# Nanobody substitutions against a Rhizobium DUF6894 protein

The surface this nanobody covers is a helical face of a DUF6894 domain-containing protein from Rhizobium, together with a neighbouring strand. Its middle is largely nonpolar, with acidic residues at one end and a lysine at the other. Both the structures and the effects of substitutions are computed, not measured.

Target sequence: MHGPKLKRFFFHVRKGKELVRDREGALFNDVGDAITEALICAKTGRGHKGNVGSTGKAFEITDETGKLLATVPIA

Starting nanobody: QVQLQESGGGLVQAGGSLRLSCAASGNVSSLIFMGWYRQAPGKEREFVAAIYGPDMLFYADSVKGRFTISRDNAKNTVYLQMNSLKPEDTAVYYCASLDKSYWGQGTQVTVSS

Here is the predicted structure of the unmutated complex.
């Protein structure tokens, strides 16, 4: 019984019509874990994607195919 | 120390609605980030919806607009209102803390066409 399958999630940053794409992504077991990381990042300004800055932004979390899985507001 | 119990599953025709409940007991003050996962036969468990605190809501794209997560802190219960159900929503639905320390036993939802 070895570790869970890891999936790559991408944490794009949306502000209005502008989208800054995360080209590297990060590995998590599921989108719930990815949402947790995005929430930590949004609330503390820290995390895998560094300091994401000010209000009016959101993470758009996608899978490898680009399918939108979740949106996490950044303060 | 925390026990989660799902209820409300069943058989429903496509287009129908169900409301799932997740009652929490024990040291429930630590359950700020709660959610729902589901697992269909032969598939991996997948995220459905989550609620952080009183009103920060998250949804998988496949259920957005059809499912609503909510909580009643007086009853220590998290709900999943499922509307416009489709056969592809058929699964065992699990309530869980999002850190995955606590899981319910699951409730079967079957959507017939």
């Amino acid at each position: 019984m070895h570790g869970p399958k890891l999936k790559r999630f991408f944490f794009h940053v949306r502000k209005g019509k502008e989208l800054v794409r995360d080209r590297e992504g990060a590995l998590f077991n599921d989108v719930g874990d990815a949402i947790t990381e995005a929430l930590i990042c949004a609330k503390t300004g820290r995390g895998h994607k560094g300091n994401v800055g000010s209000t009016g932004k959101a993470f758009e979390i996608t899978d490898e195919t680009g399918k939108l899985l979740a949106t996490v507001p950044i303060a | 120390q925390v026990q989660l119990q799902e209820s409300g599953g069943g058989l429903v025709q496509a287009g129908g609605s169900l409301r799932l409940s997740c009652a929490a007991s024990g040291n429930v003050s630590s359950l700020i980030f709660m959610g729902w996962y589901r697992q269909a036969p032969g598939k991996e468990r997948e995220f459905v919806a989550a609620i952080y605190g009183p009103d920060m809501l998250f949804y998988a794209d496949s259920v957005k607009g059809r499912f609503t997560i909510s909580r009643d802190n007086a009853k220590n219960t998290v709900y999943l209102q499922m509307n416009s159900l489709k056969p592809e929503d058929t699964a065992v639905y699990y309530c869980a803390s999002l850190d995955k320390s606590y899981w319910g036993q699951g409730t079967q939802v079957t959507v017939s066409s």

Numbering is sequential along each chain, with no antibody scheme. Initially, binder F33, F47, Y52, F58 and L98 cover target V31, G32, I35, T36, L39, K43 and V72, while binder K100 forms salt bridges with target D30 and D33. All substitutions are in the binder, and each candidate is compared with the parent sequence, the best design so far.

Candidate 1. What do F33Y in CDR1 and L98R and K100R in CDR3 do together? Prediction: computed binding goes down. The candidate has no reliable placement, so its contacts are unknown. Arginine could preserve K100's pairing with target D30 and D33, but R98 puts a charge where leucine lay against target G32, possibly at a cost.

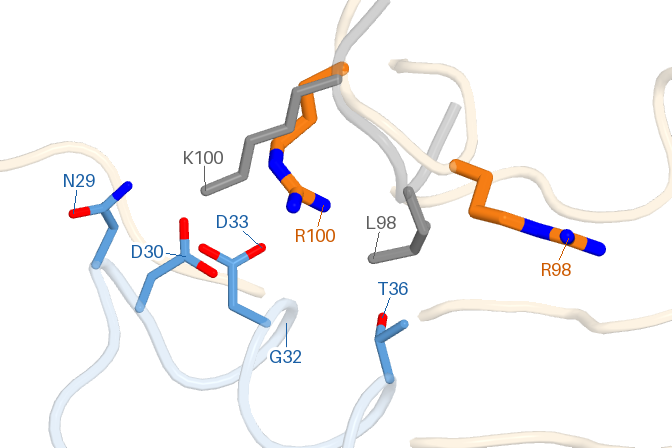
K100R and L98R laid onto the parent's pose near target D30, G32 and D33, with old side chains gray, new ones orange and target residues blue. In every panel, a dashed line is a polar contact in that particular model; the text goes by what most predictions agree on, which may be fewer bonds.

Candidate 2. How does Y52R in CDR2 fare with L98E and K100L? Prediction: it ranks lower. No dependable pose emerges, but charge suggests an explanation. R52 would face target K43, which tyrosine touched, while CDR3 trades a positive charge for a negative one near target D30 and D33.

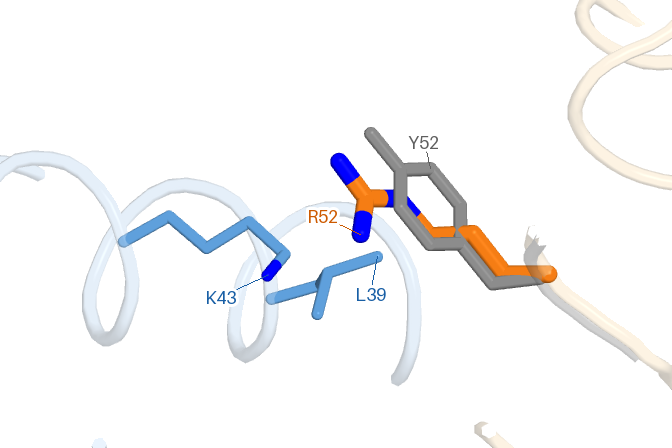
Y52R overlaid on the parent's pose beside target L39 and K43.

Candidate 3. What follows from F33L, G53I, M56L and D99N? Prediction: the set is expected to hurt. Binder F33 rested against target T36 and L39, and M56 against K43, whereas G53 and D99 had no consistent partner. With the new pose uncertain, these contacts do not explain the drop.

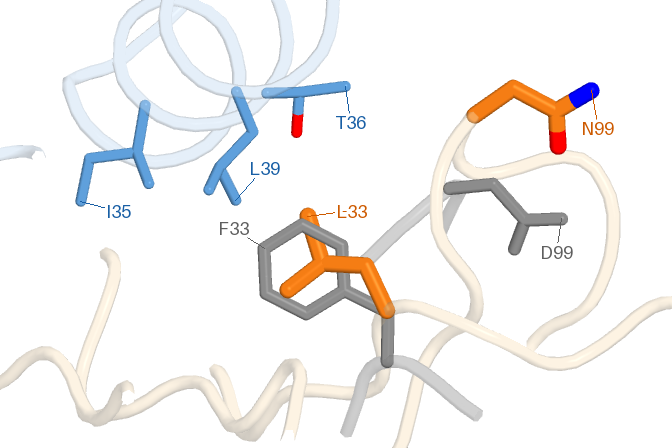
F33L and D99N with target I35, T36 and L39.

Candidate 4. Where does Y52L with F58L and L98E rank? Prediction: below the parent sequence. Its placement is unresolved. Leucines may cover less than the CDR2 rings did, Y52 over target L39 and K43 and F58 over I35 and V72. E98 also brings acid toward the helix's acidic end.

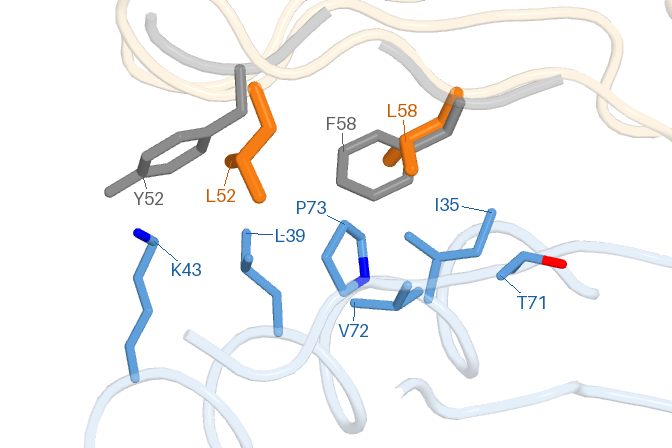
F58L and Y52L on the parent's pose, with target I35, L39, K43 and V72.

Candidate 5. And F33Y, Y52I, L98I and K100R? Prediction: this combination scores below the starting design, again without a trustworthy pose. The changes are fairly conservative, although I52 removes the ring beside target L39 and K43. F33Y and K100R also appeared in candidate 1, but neither is tested alone.

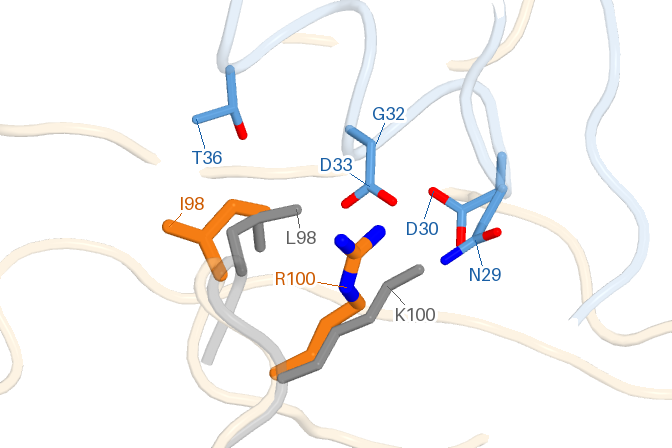
K100R and L98I superimposed on the parent's pose near target D30, G32 and D33.

Candidate 6. What happens with I32L, F33L, M56L and L98I? Prediction: computed binding goes up. Binder L33 keeps target T36 and L39, L56 shifts from K43 to P73, and I98 moves from G32 to T36. L32 has no regular partner, and binder Y37 loses target D30. The aliphatic side chains may fit better as a group, since F33L and M56L did not lift candidate 3. This becomes the parent sequence.

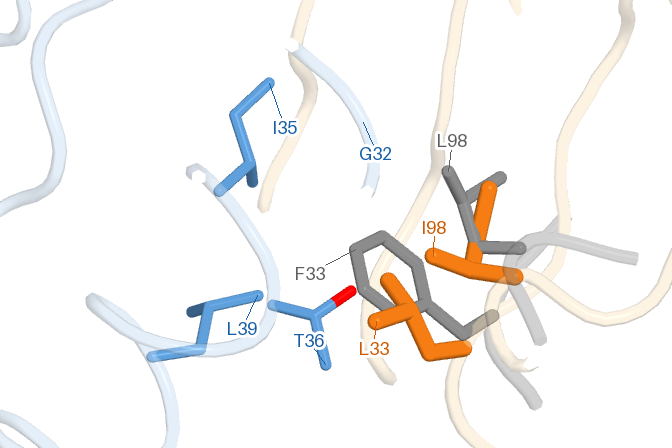
F33L and L98I with target G32, I35, T36 and L39.

Candidate 7. What is the effect of L33Y, Y52V and F58Y? Prediction: the candidate ranks lower and cannot be placed with confidence. Binder F58 lay against target I35, L39 and V72, a nonpolar patch that may accommodate a hydroxyl poorly. Y33 adds bulk near T36 and L39, while V52 shortens the reach toward K43.

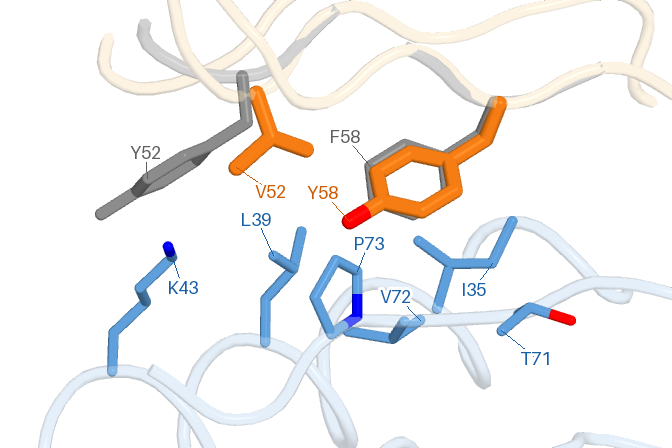
F58Y and Y52V laid onto the parent's pose near target I35, L39, K43 and V72.

Candidate 8. How do L33I, F58W and K100Y compare with the parent sequence? Prediction: they score below it. No firm pose is available, but tyrosine cannot reproduce K100's salt bridges to target D30 and D33. Tryptophan may also crowd target I35, L39 and V72.

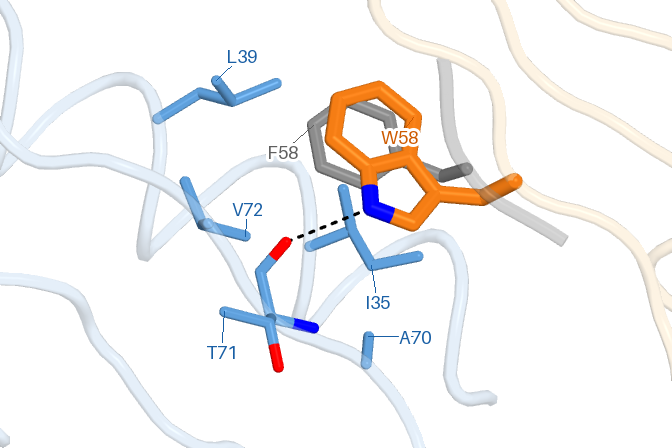
F58W with target I35, L39 and V72.

Candidate 9. What comes of Y52I, L56Y and I98V? Prediction: computed binding falls sharply. The substitutions alter the side chains meeting target L39 and K43, P73, and T36, respectively. Moving a ring from position 52 to 56 may disturb CDR2's fit, but the uncertain pose leaves the cause open.

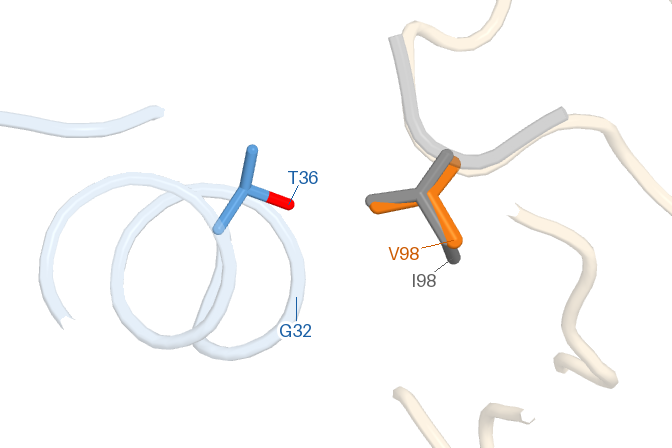
I98V beside target G32 and T36.

Candidate 10. Suppose the substitutions are L33F, Y52M and I98N? Prediction: the candidate ranks far lower, with no convincing placement. Asparagine puts a polar amide where isoleucine touched target T36, while F33 and M52 both reshape the cover over L39. Any of these might contribute.

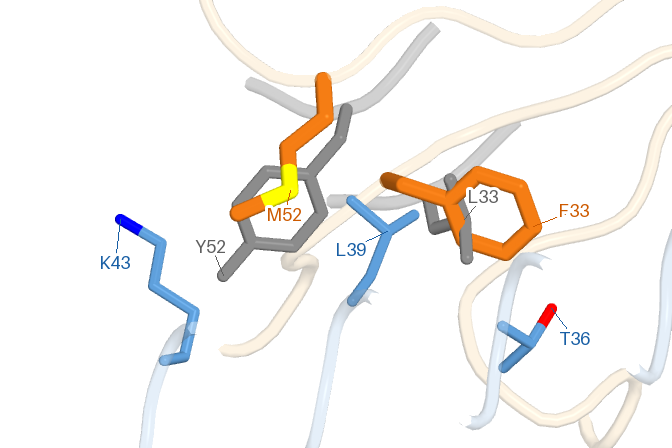
Y52M and L33F with target T36, L39 and K43.

Candidate 11. What about Y52N, L56H and K100S? Prediction: they are expected to hurt considerably. The pose is doubtful, but more polar residues replace those covering target L39 and P73. Serine also lacks the charge that paired K100 with target D30 and D33, so the loss may have several sources.

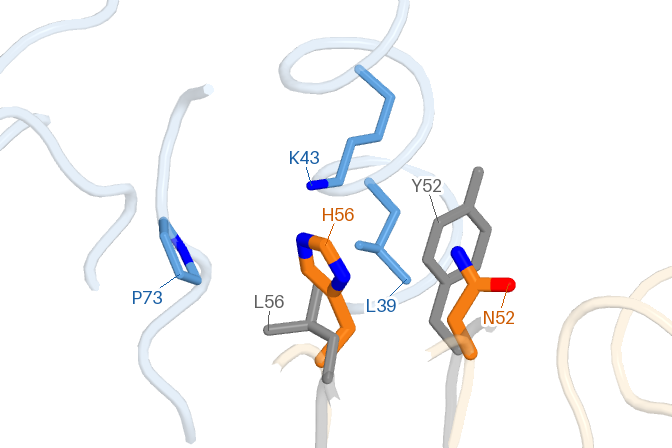
Y52N and L56H overlaid on the parent's pose near target L39, K43 and P73.

Candidate 12. How does the set L33Q, Y52G, L56R and F58N rank? Prediction: far below the parent sequence. Side chains that covered target I35, L39, V72 and P73 become polar or disappear. Losing so much hydrophobic surface is a plausible cause, though no reliable pose confirms it.

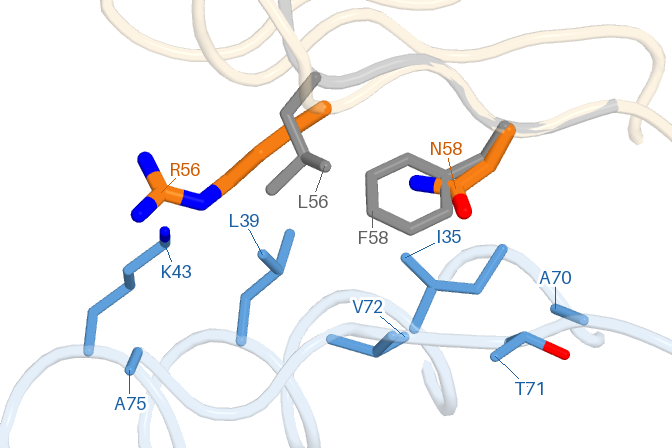
F58N and L56R on the parent's pose, with target I35, L39, K43 and V72.

Candidate 13. What do Y52E, G53V and I98G bring? Prediction: the candidate scores above the parent sequence. Binder E52 trades tyrosine's packing against target L39 and K43 for a salt bridge with K43. G98 hydrogen-bonds to T36 through its backbone, and V53 makes no lasting contact. The charge pairing is a likely contributor, although it is not isolated. All three substitutions carry forward.

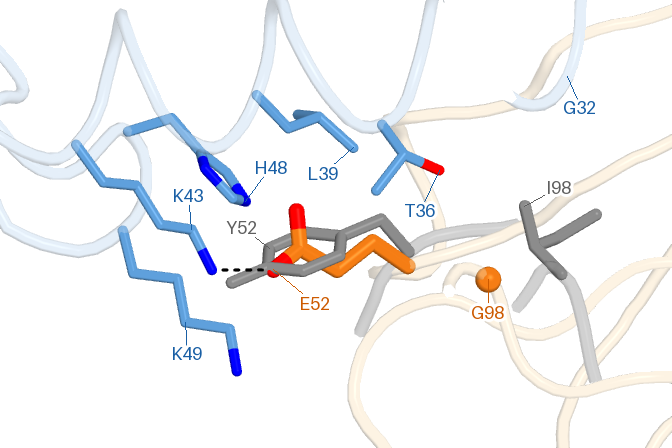
Y52E and I98G with target G32, T36, L39 and K43.

Candidate 14. What results from L33F, E52Y, V53G and L56M, all starting residues? Prediction: computed binding goes down. Binder F33 retains target T36 and L39, M56 adds L39 to its contact with P73, and Y52 lies against L39 and K43. However, the K43 salt bridge and G98's hydrogen bond to T36 both vanish, suggesting that the extra packing does not repay those polar interactions.

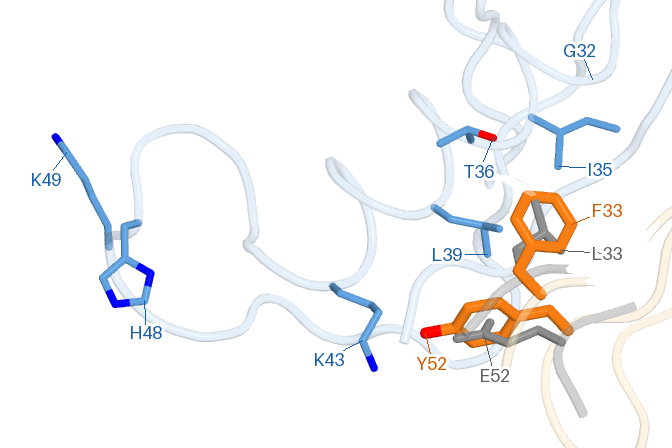
L33F and E52Y with target T36, L39 and K43.

Candidate 15. Where do E52D, P54D and G98I lead? Prediction: computed binding rises sharply. Binder D52 keeps the salt bridge to target K43 and also touches L39, while D54, replacing an unengaged proline, pairs with K43 too. I98 exchanges the backbone bond to T36 for contact with G32. Binder L32 now reaches L39 and K43, and L33 shifts from T36 to I35. Binder K100 loses target D30 and D33, a loss probably outweighed by the acids around K43 and the added packing. This is the new parent sequence.

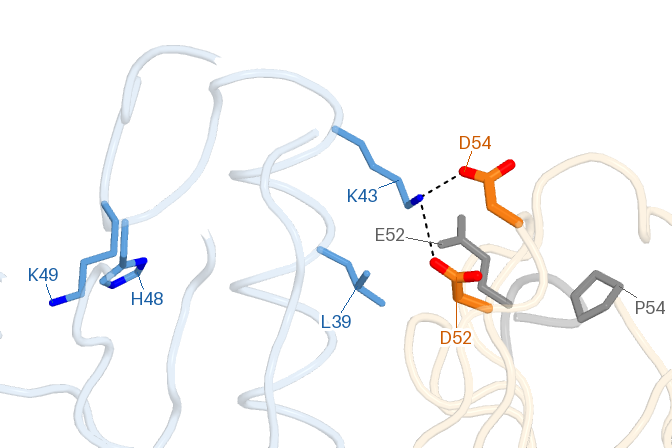
E52D and P54D with target L39 and K43.

Candidate 16. How do D52M, V53E, Y59L and D99Y fare? Prediction: they rank much lower, and the placement is uncertain. Methionine cannot make D52's salt bridge to target K43. An acid at 53, where valine only grazed K43, apparently cannot rescue this combination. Binder Y59 and D99 had just marginal contact with target L69 and T36, respectively.

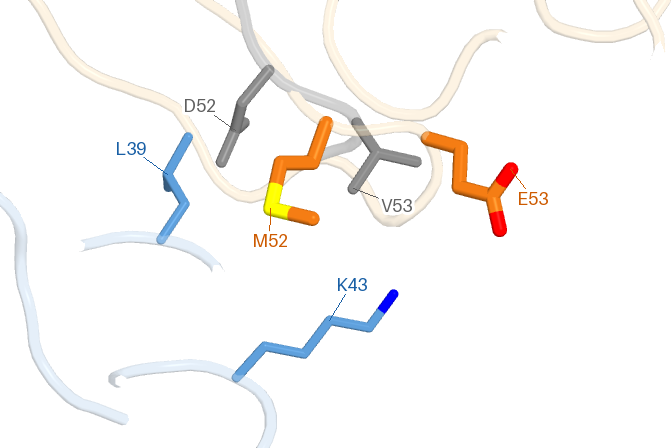
D52M and V53E beside target L39 and K43.

Candidate 17. What is expected of L33T, V53P, I98N and D99Q? Prediction: a large drop in computed binding, with no settled pose. Threonine offers less nonpolar surface than L33 did to target I35 and L39, and asparagine may suit G32 less than I98 did. Proline could also distort the loop between the binder's D52 and D54.

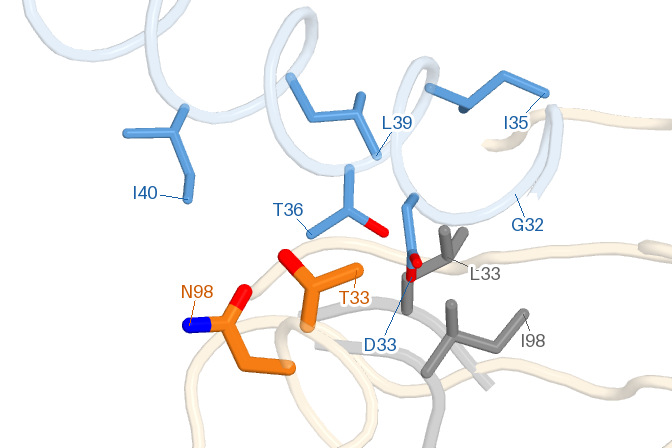
L33T and I98N with target G32, I35 and L39.

Candidate 18. What do the CDR3 substitutions I98L, D99N and S101G do? Prediction: the candidate scores far below the parent sequence. Binder L98 still meets target G32, N99 skims T36 as aspartate did, and position 101 stays unengaged. Elsewhere, binder L33 slips from I35 to T36, and F58 loses L39. A more flexible CDR3 might shift the fit, but these modest changes do not fully explain the drop.

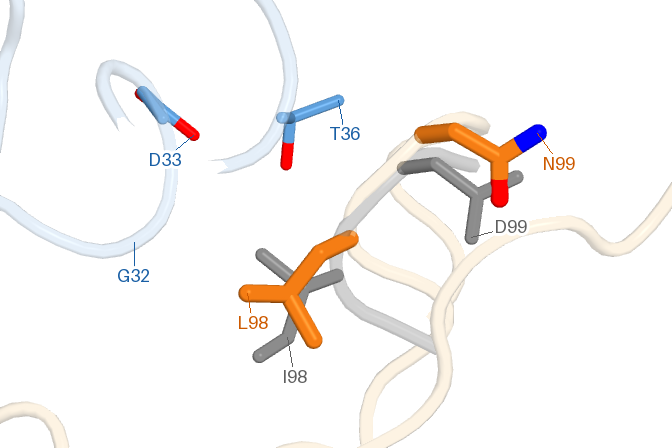
I98L and D99N with target G32, D33 and T36.

Candidate 19. How does D52Q rank with V53F and F58W? Prediction: far lower. The pose is unreliable, but glutamine removes a charge that paired with target K43, and F53 adds bulk beside it. W58 may overfill the space where phenylalanine met target I35, L39, A70 and V72.

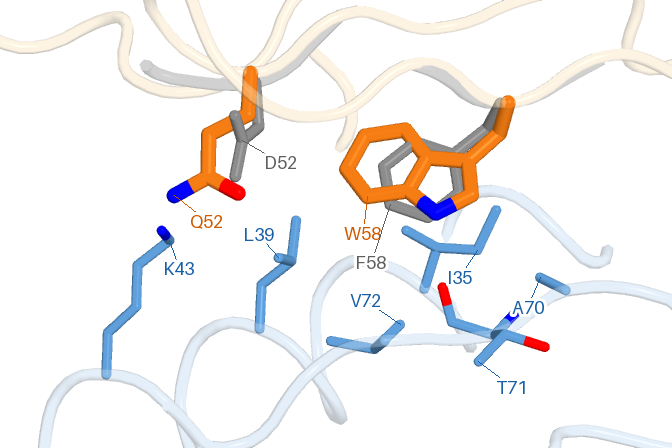
F58W and D52Q laid onto the parent's pose near target I35, L39, K43 and V72.

Candidate 15 is the best overall and ranks far above the start, with a confidently predicted interface. It carries I32L, F33L, Y52D, G53V, P54D, M56L and L98I.

Final nanobody: QVQLQESGGGLVQAGGSLRLSCAASGNVSSLLLMGWYRQAPGKEREFVAAIDVDDLLFYADSVKGRFTISRDNAKNTVYLQMNSLKPEDTAVYYCASIDKSYWGQGTQVTVSS

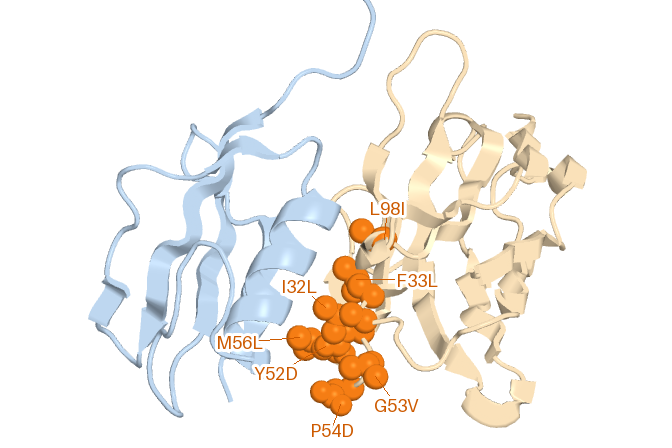
The final complex, with the target pale blue, the binder pale orange and side chains that differ from the start as orange spheres.

The predictions favor a binder that covers the helix with nonpolar side chains and surrounds target K43 with acids. Because the substitutions came in groups, each individual preference is an inference.

Aspartates at binder 52 and 54 pair with K43. Leucines at 32 and 33 cover target L39, with L33 also reaching I35. Binder F58 spans I35, L39, A70 and V72, L56 meets P73, and I98 lies against G32. In the framework, F47 covers target V31, G32 and I35, Y37 hydrogen-bonds to D30, and D61 pairs with K67, although none of these three positions was varied. Binder K100's salt bridges are absent from the best pose.

The predictions argue against removing the acid at 52, putting polar residues at 33 or 56, or placing a charge or amide at 98. They also favor keeping F58, since every candidate replacing it ranks lower, and leaving the final CDR3 intact, where even a mild-looking set of substitutions is expected to hurt greatly.